# Side-chain replacements in a minibinder against a cell division protein

The target is a cell division protein, possibly a single domain of it.

Target sequence: MSVVEQYARAHIVTDTDVLIQEDRDAIPVVLRYDPDLDPRAVRFGLPGAHEWTCDRSLLEQGLRAPTGSGEVRVWPCGRVQAVVEFHSAQGVSVVQFESKALLRFLRRTYIAAAEPVRR

Starting binder sequence: SAELYETIYHLVRMKAKGITDEEMARVRAMSTDELIAYLEEQAKKFPSNRLTLLFMARVLRQEQ

This is the structural model for those sequences.
């Protein structure tokens, strides 16, 4: 089975952004799916080698309605964006994605999971 | 959009811990301006959810 790795442009929401009503430039977040490691999990790679894991089903459900109660929580933000919250002992990171990028990644994970093992 | 408001209502119930069904009904009856002010007030009450609540208020302002 093939590993899926996709860059998605995302915006890390800050206090400055909400206070002055301005957006920063997008940053790359790496979306990873390794069906040999765990076929049910997806991973988010943030800058600075920070990584978060959640069930693929949690991400799918979160694109339709607020989902998650653990370290990764996902909710739709209008028709074209979604927000992922990354919770840690240090606080919460709020990251905004285009929904199309997350949906494309999910589609790719299902294609990769359906591929026969090559020997 | 109606989908955005339903998402906001769901997030209020999750983030404003201990909110009653009666208070939630009042929230659903709020105008957009009232809801923005409510989210900003809740952000003061719930520091761990402050950024999410303020972000939702910003999203509502951008819809106006």
């Amino acid at each position: 089975m093939s590993v899926v790795e996709q860059y998605a442009r995302a915006h890390i929401v800050t206090d400055t952004d909400v206070l002055i009503q301005e957006d920063r430039d997008a940053i790359p977040v790496v979306l990873r799916y390794d069906p040999d490691l765990d076929p049910r999990a997806v991973r988010f790679g943030l800058p600075g080698a920070h990584e978060w894991t959640c069930d693929r089903s949690l991400l799918e459900q979160g694109l339709r309605a607020p989902t998650g109660s653990g370290e990764v929580r996902v909710w739709p933000c209008g028709r074209v964006q979604a927000v992922v919250e990354f919770h840690s002992a240090q606080g919460v990171s709020v990251v905004q994605f285009e929904s199309k990028a997350l949906l494309r990644f999910l589609r790719r994970t299902y294609i990769a999971a359906a591929e026969p093992v090559r020997r | 959009s109606a989908e955005l408001y339903e998402t906001i209502y769901h997030l209020v119930r999750m983030k404003a811990k201990g909110i009653t069904d009666e208070e939630m009904a009042r929230v659903r009856a709020m105008s957009t301006d009232e809801l923005i002010a409510y989210l900003e007030e809740q952000a003061k009450k719930f520091p761990s959810n402050r950024l999410t609540l303020l972000f939702m208020a910003r999203v509502l302002r951008q819809e106006q």

All structures and outcomes here are computed predictions; binding has not been measured.

## 1. Position 10

The first design changes H to Q at position 10, where the binder's first helix rests on target P66. It is predicted to strengthen binding and becomes the best design so far. Q10 keeps the contact, and binder M14 now joins it. A flexible amide may fit beside the proline more easily than a ring.

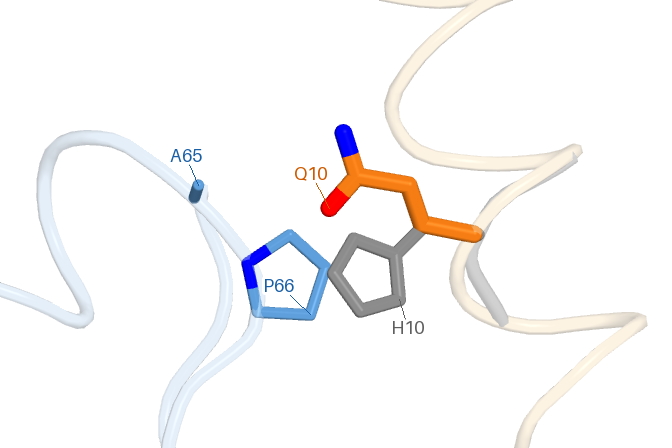
H to Q at position 10 near target A65 and P66, with the old side chain gray, the new one orange and target residues blue. Each close-up shows one of several predicted models, with close polar atoms joined by dashes; the description keeps to bonds found in a majority of the models.

## 2. Position 50

R to K at position 50, in the fourth helix, alters a salt bridge to target D15. The prediction hardly moves, so arginine stays. Lysine forms the same bridge, suggesting that either positive group serves, although binder L54 loses contact with target V18.

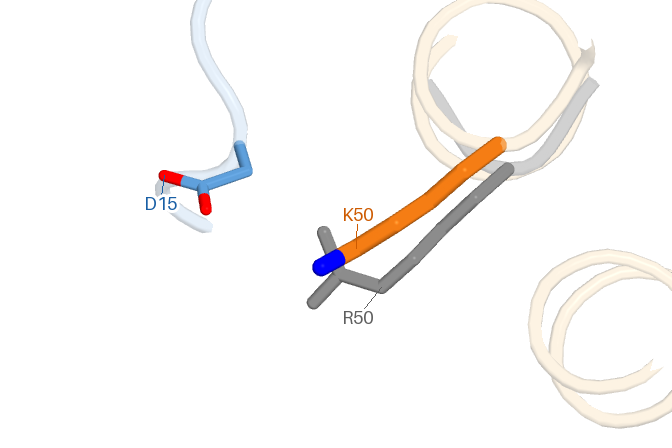
R to K at position 50 beside target D15.

## 3. Position 52

Binder T52 lies against target W75 and hydrogen-bonds to target E85. Changing T to W at position 52 is disfavored by the calculation and is dropped. The tryptophan still meets W75 but lacks the hydrogen bond, and binder L54 leaves target V18, perhaps because the bulky ring displaces the helix.

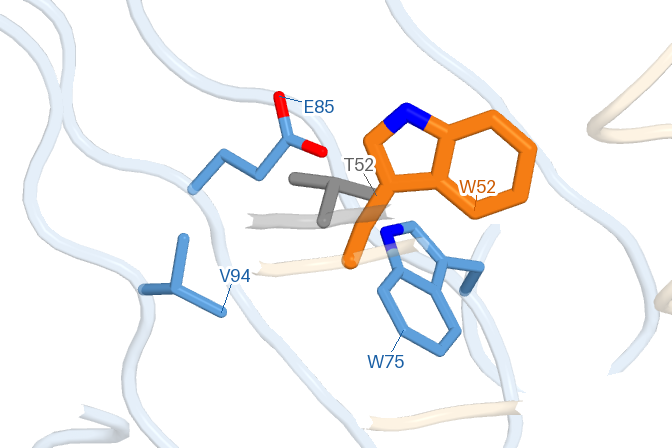
T to W at position 52 among target W75, E85 and V94.

## 4. Positions 11 and 58

This design pairs L to Q at position 11 with R to K at position 58. The leucine touches target P66 and W75; the arginine touches target V18 and hydrogen-bonds to the backbone of target D17. The pair comes out ahead, and both are kept.

Q11 retains the leucine's partners. K58 keeps V18 and gains a contact with target Q21, a hydrogen bond to the target's E22 backbone and a salt bridge to its D23, while binder T52 loses its hydrogen bond. The lysine's new partners may explain the gain, but neither replacement is tested alone.

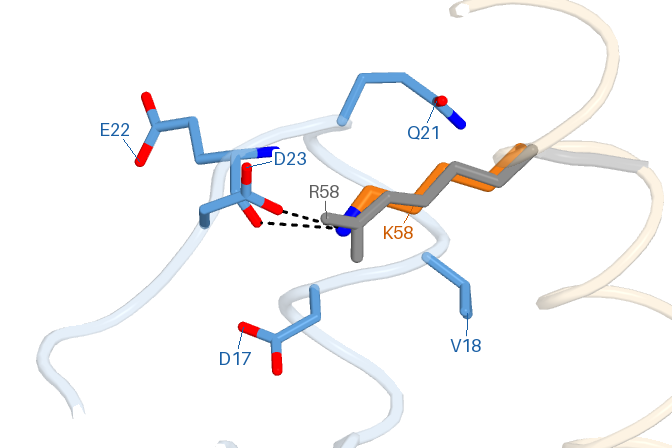
R to K at position 58 with target D17, V18, Q21, E22 and D23.

## 5. Positions 51 and 55

L to W at position 51 accompanies F to I at position 55. The leucine contacts target V13, V18 and V94, and the phenylalanine target V13, W75, C77, V83 and Q96. The result scores far below the best design so far and is discarded. No reliable bound arrangement emerges, so a poor fit to this largely hydrophobic patch is only an inference.

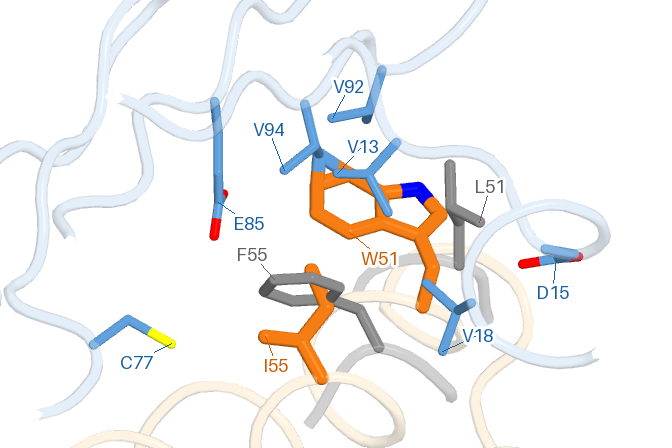
L to W at position 51 and F to I at position 55, with target residues including V13, V18, C77 and V94.

## 6. Position 10

Q to W at position 10 replaces the glutamine lying on target P66. This is predicted to weaken binding greatly, and glutamine stays. The binder cannot be placed with confidence; possibly the site has too little room for an indole ring.

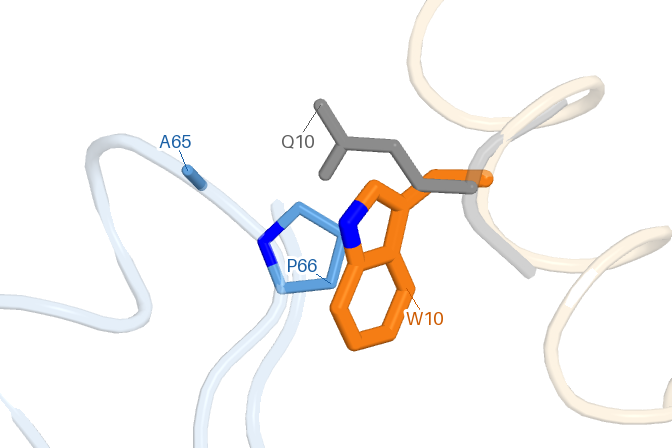
Q to W at position 10 near target A65 and P66.

## 7. Positions 50 and 55

R to H at position 50 alters the salt bridge to target D15, while F to W at position 55 enlarges the ring facing target V13, W75 and their neighbors. The design falls far behind and is set aside. Its placement on the target is uncertain, and lost charge, added bulk or both could be responsible.

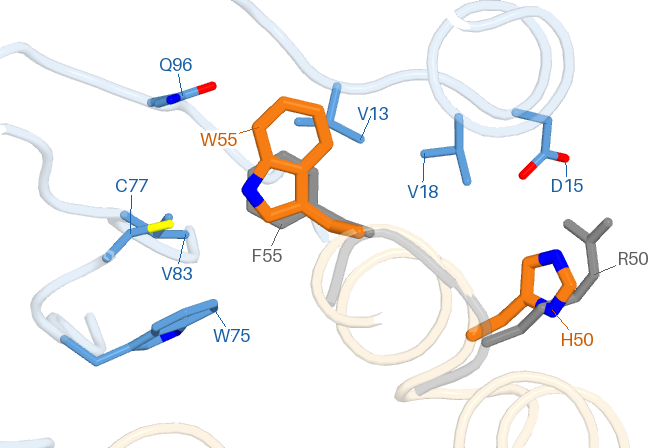
R to H at position 50 and F to W at position 55, with target residues including V13, D15 and W75.

## 8. Positions 11 and 52

Q to Y at position 11 comes with T to M at position 52. Both old residues touch target W75, and the glutamine also touches target P66. The combination is inferior by the score and is not kept.

M52 spreads across target W75, V83, E85 and V94, but Y11 holds only W75, and binder K15 loses its salt bridge to E85. Methionine may crowd that carboxylate, though the tyrosine could equally be at fault.

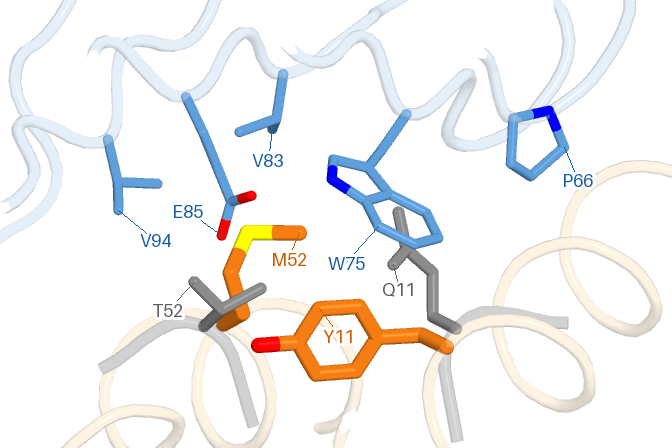
Q to Y at position 11 and T to M at position 52, with target P66, W75, V83, E85 and V94.

## 9. Position 38

Y to F at position 38 removes a hydroxyl from a third-helix residue with no lasting target contact. The design scores about level, and tyrosine remains. Phenylalanine also stays clear of the target, which probably explains the indifference.

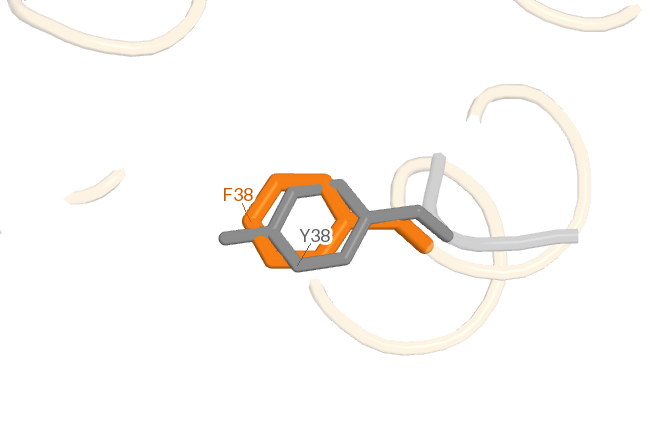
Y to F at position 38, with no target residue near enough to draw.

## 10. Position 8

I to F at position 8 enlarges a first-helix residue that makes no consistent target contact. The calculation favors the replacement, and it is carried forward. F8 reaches target W75 and C77, while binder M56 loses W75. The longer aromatic side chain appears to span a gap that isoleucine cannot.

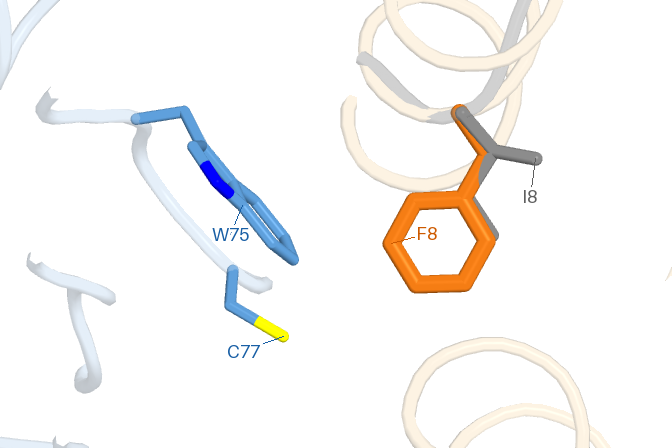
I to F at position 8 beside target W75 and C77.

## 11. Position 4

L to A at position 4 shortens a side chain resting on target C77. The design scores far below the best design so far, so leucine is retained. Alanine makes no stable contact, and binder T7 and F8 both lose target W75. Leucine may therefore hold this end of the helix in position for its neighbors.

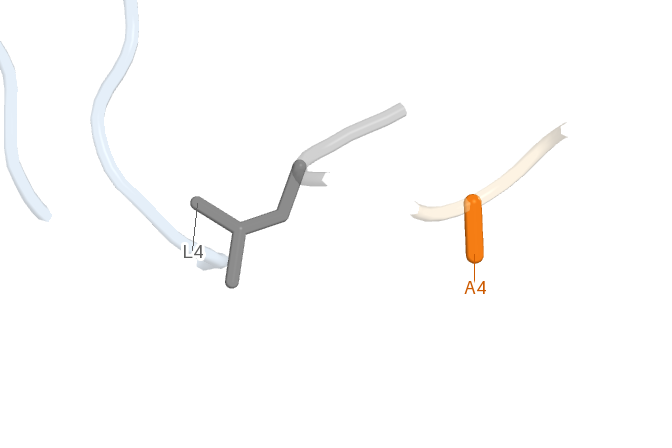
L to A at position 4, with the old binder laid onto the new pose and no target residue near enough to draw.

## 12. Position 52

T to N at position 52 changes a residue that now only grazes target W75, E85 and V94. It is strongly disfavored by the calculation and is rejected. Asparagine brushes the same residues and target V92, so the contacts do not explain the loss. Its weak preference for helices might contribute.

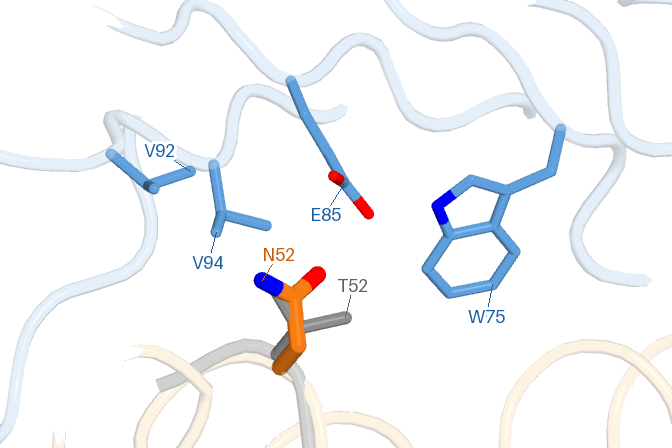
T to N at position 52 among target W75, E85, V92 and V94.

## 13. Positions 10 and 58

Q to F at position 10 is combined with K to Y at position 58. The glutamine meets target P66, and the lysine target V18, Q21, E22 and D23. Predicted binding weakens sharply, and neither is kept.

F10 still touches P66, but binder M14 no longer does. Y58 keeps V18, loses Q21 and E22, and trades the D23 salt bridge for a hydrogen bond. Either another ring at position 10 or the missing charge could account for the decline.

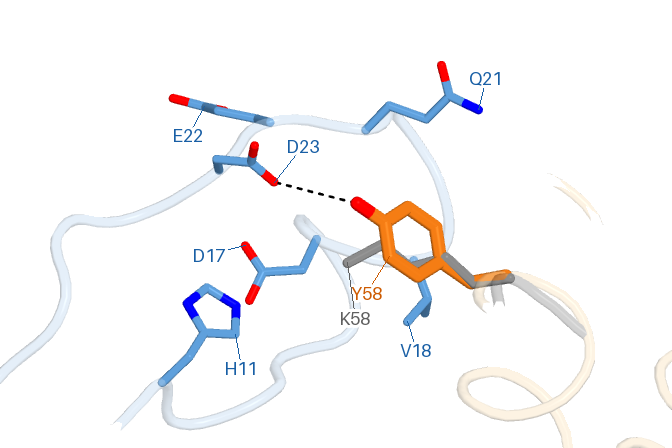
K to Y at position 58, with target residues including V18, Q21, E22 and D23.

## 14. Positions 11 and 16

Q to L at position 11 is joined by A to V at position 16. The glutamine now touches only target W75, and the alanine, in a loop, has no regular target partner. This design is superior by the score, and both replacements are adopted.

L11 covers target P66 and W75, while V16 stays off the interface. Binder T52 regains its hydrogen bond to target E85, and binder F8 loses target C77. Leucine plausibly suits the two rings, but its effect cannot be separated from the valine's.

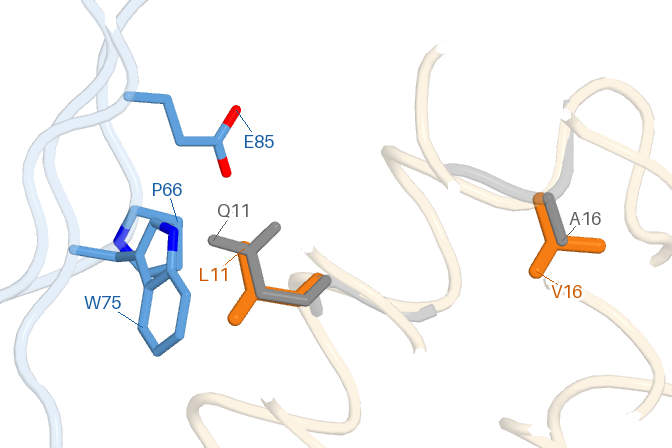
Q to L at position 11 and A to V at position 16, with target P66, W75 and E85.

## 15. Positions 7 and 14

T to I at position 7 and M to D at position 14 alter two residues touching target P66; the threonine also meets target W75 and P76. Predicted binding is essentially unchanged, and neither is adopted. I7 keeps both prolines but loses W75, D14 only skims P66, and binder T52 loses its hydrogen bond. These contacts may be dispensable, or opposing effects may cancel.

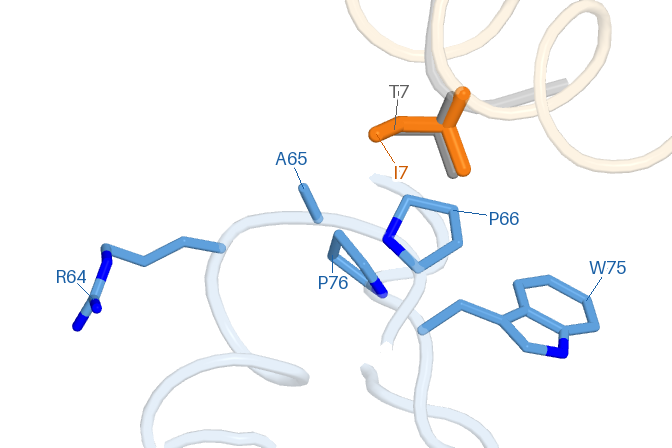
T to I at position 7, with target residues including P66, W75 and P76.

## 16. Position 3

E to D at position 3 shortens an acid in marginal contact with target R79. The design comes out about even in the prediction, leaving glutamate in place. Aspartate has no persistent partner, so the original contact probably contributes little.

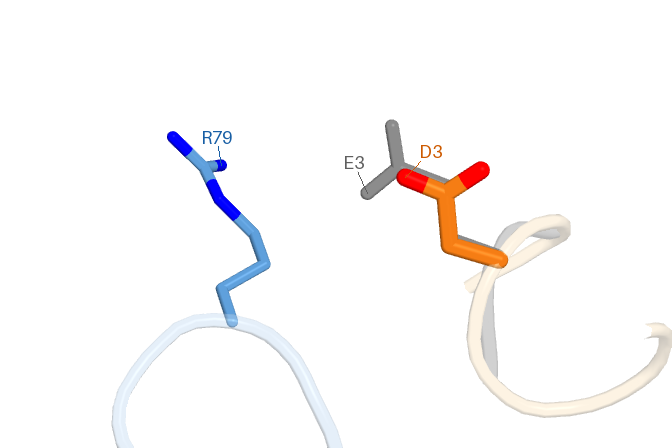
E to D at position 3 near target R79.

## 17. Position 15

K to L at position 15 removes a charge that pairs with target E85 but lies near the positive target R73. The calculation shows no clear preference, and lysine stays. L15 grazes R73, while binder M14 gains contact with R73 and binder T52 with target W75 and E85. Reduced repulsion and new packing may offset the lost salt bridge.

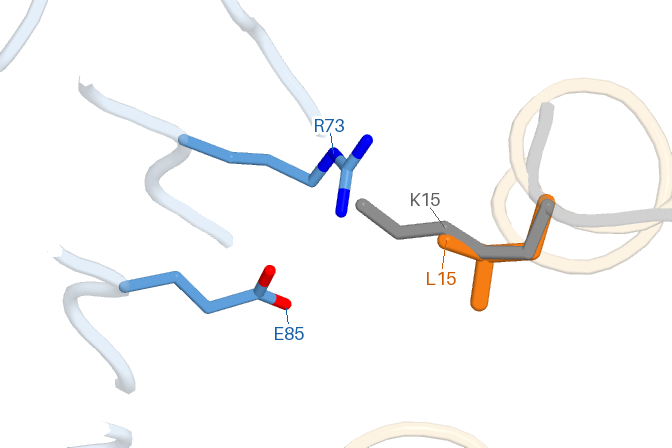
K to L at position 15 beside target R73 and E85.

## The best design and what the target favors

Design 14 is the best overall, scoring far above the start with a confidently predicted interface. It differs from the start by F8, Q10, V16 and K58, position 11 having returned to leucine.

Final binder sequence: SAELYETFYQLVRMKVKGITDEEMARVRAMSTDELIAYLEEQAKKFPSNRLTLLFMAKVLRQEQ

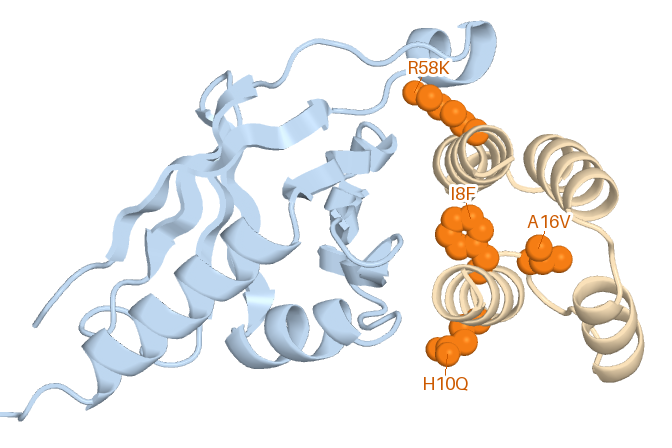
The final complex, with the target pale blue, the binder pale orange and side chains that differ from the start as orange spheres.

The predictions favor two helices covering a hydrophobic surface around target W75. In the binder's first helix, they favor leucine at position 4 against target C77, phenylalanine at 8 against W75, and glutamine at 10 beside target P66. Leucine at 11 bridges P66 and W75, although glutamine also appears there in favored designs.

In the fourth helix, the preferred designs keep L51 and F55 on target V13 and V18, with a compact threonine at 52. Positive side chains at 50 and 58 flank this patch near target acids. R50 pairs with target D15, whereas K58 ends up against target D17, V18 and Q21 without its earlier salt bridge.

The calculation disfavors alanine at 4, large rings at 10, and tryptophan or asparagine at 52. Resizing 51 and 55 or removing the charge at 50 or 58 also looks unfavorable, though only paired replacements support this. Positions 3, 15 and 38, and 7 and 14 together, tolerate the replacements tried without predicted gain.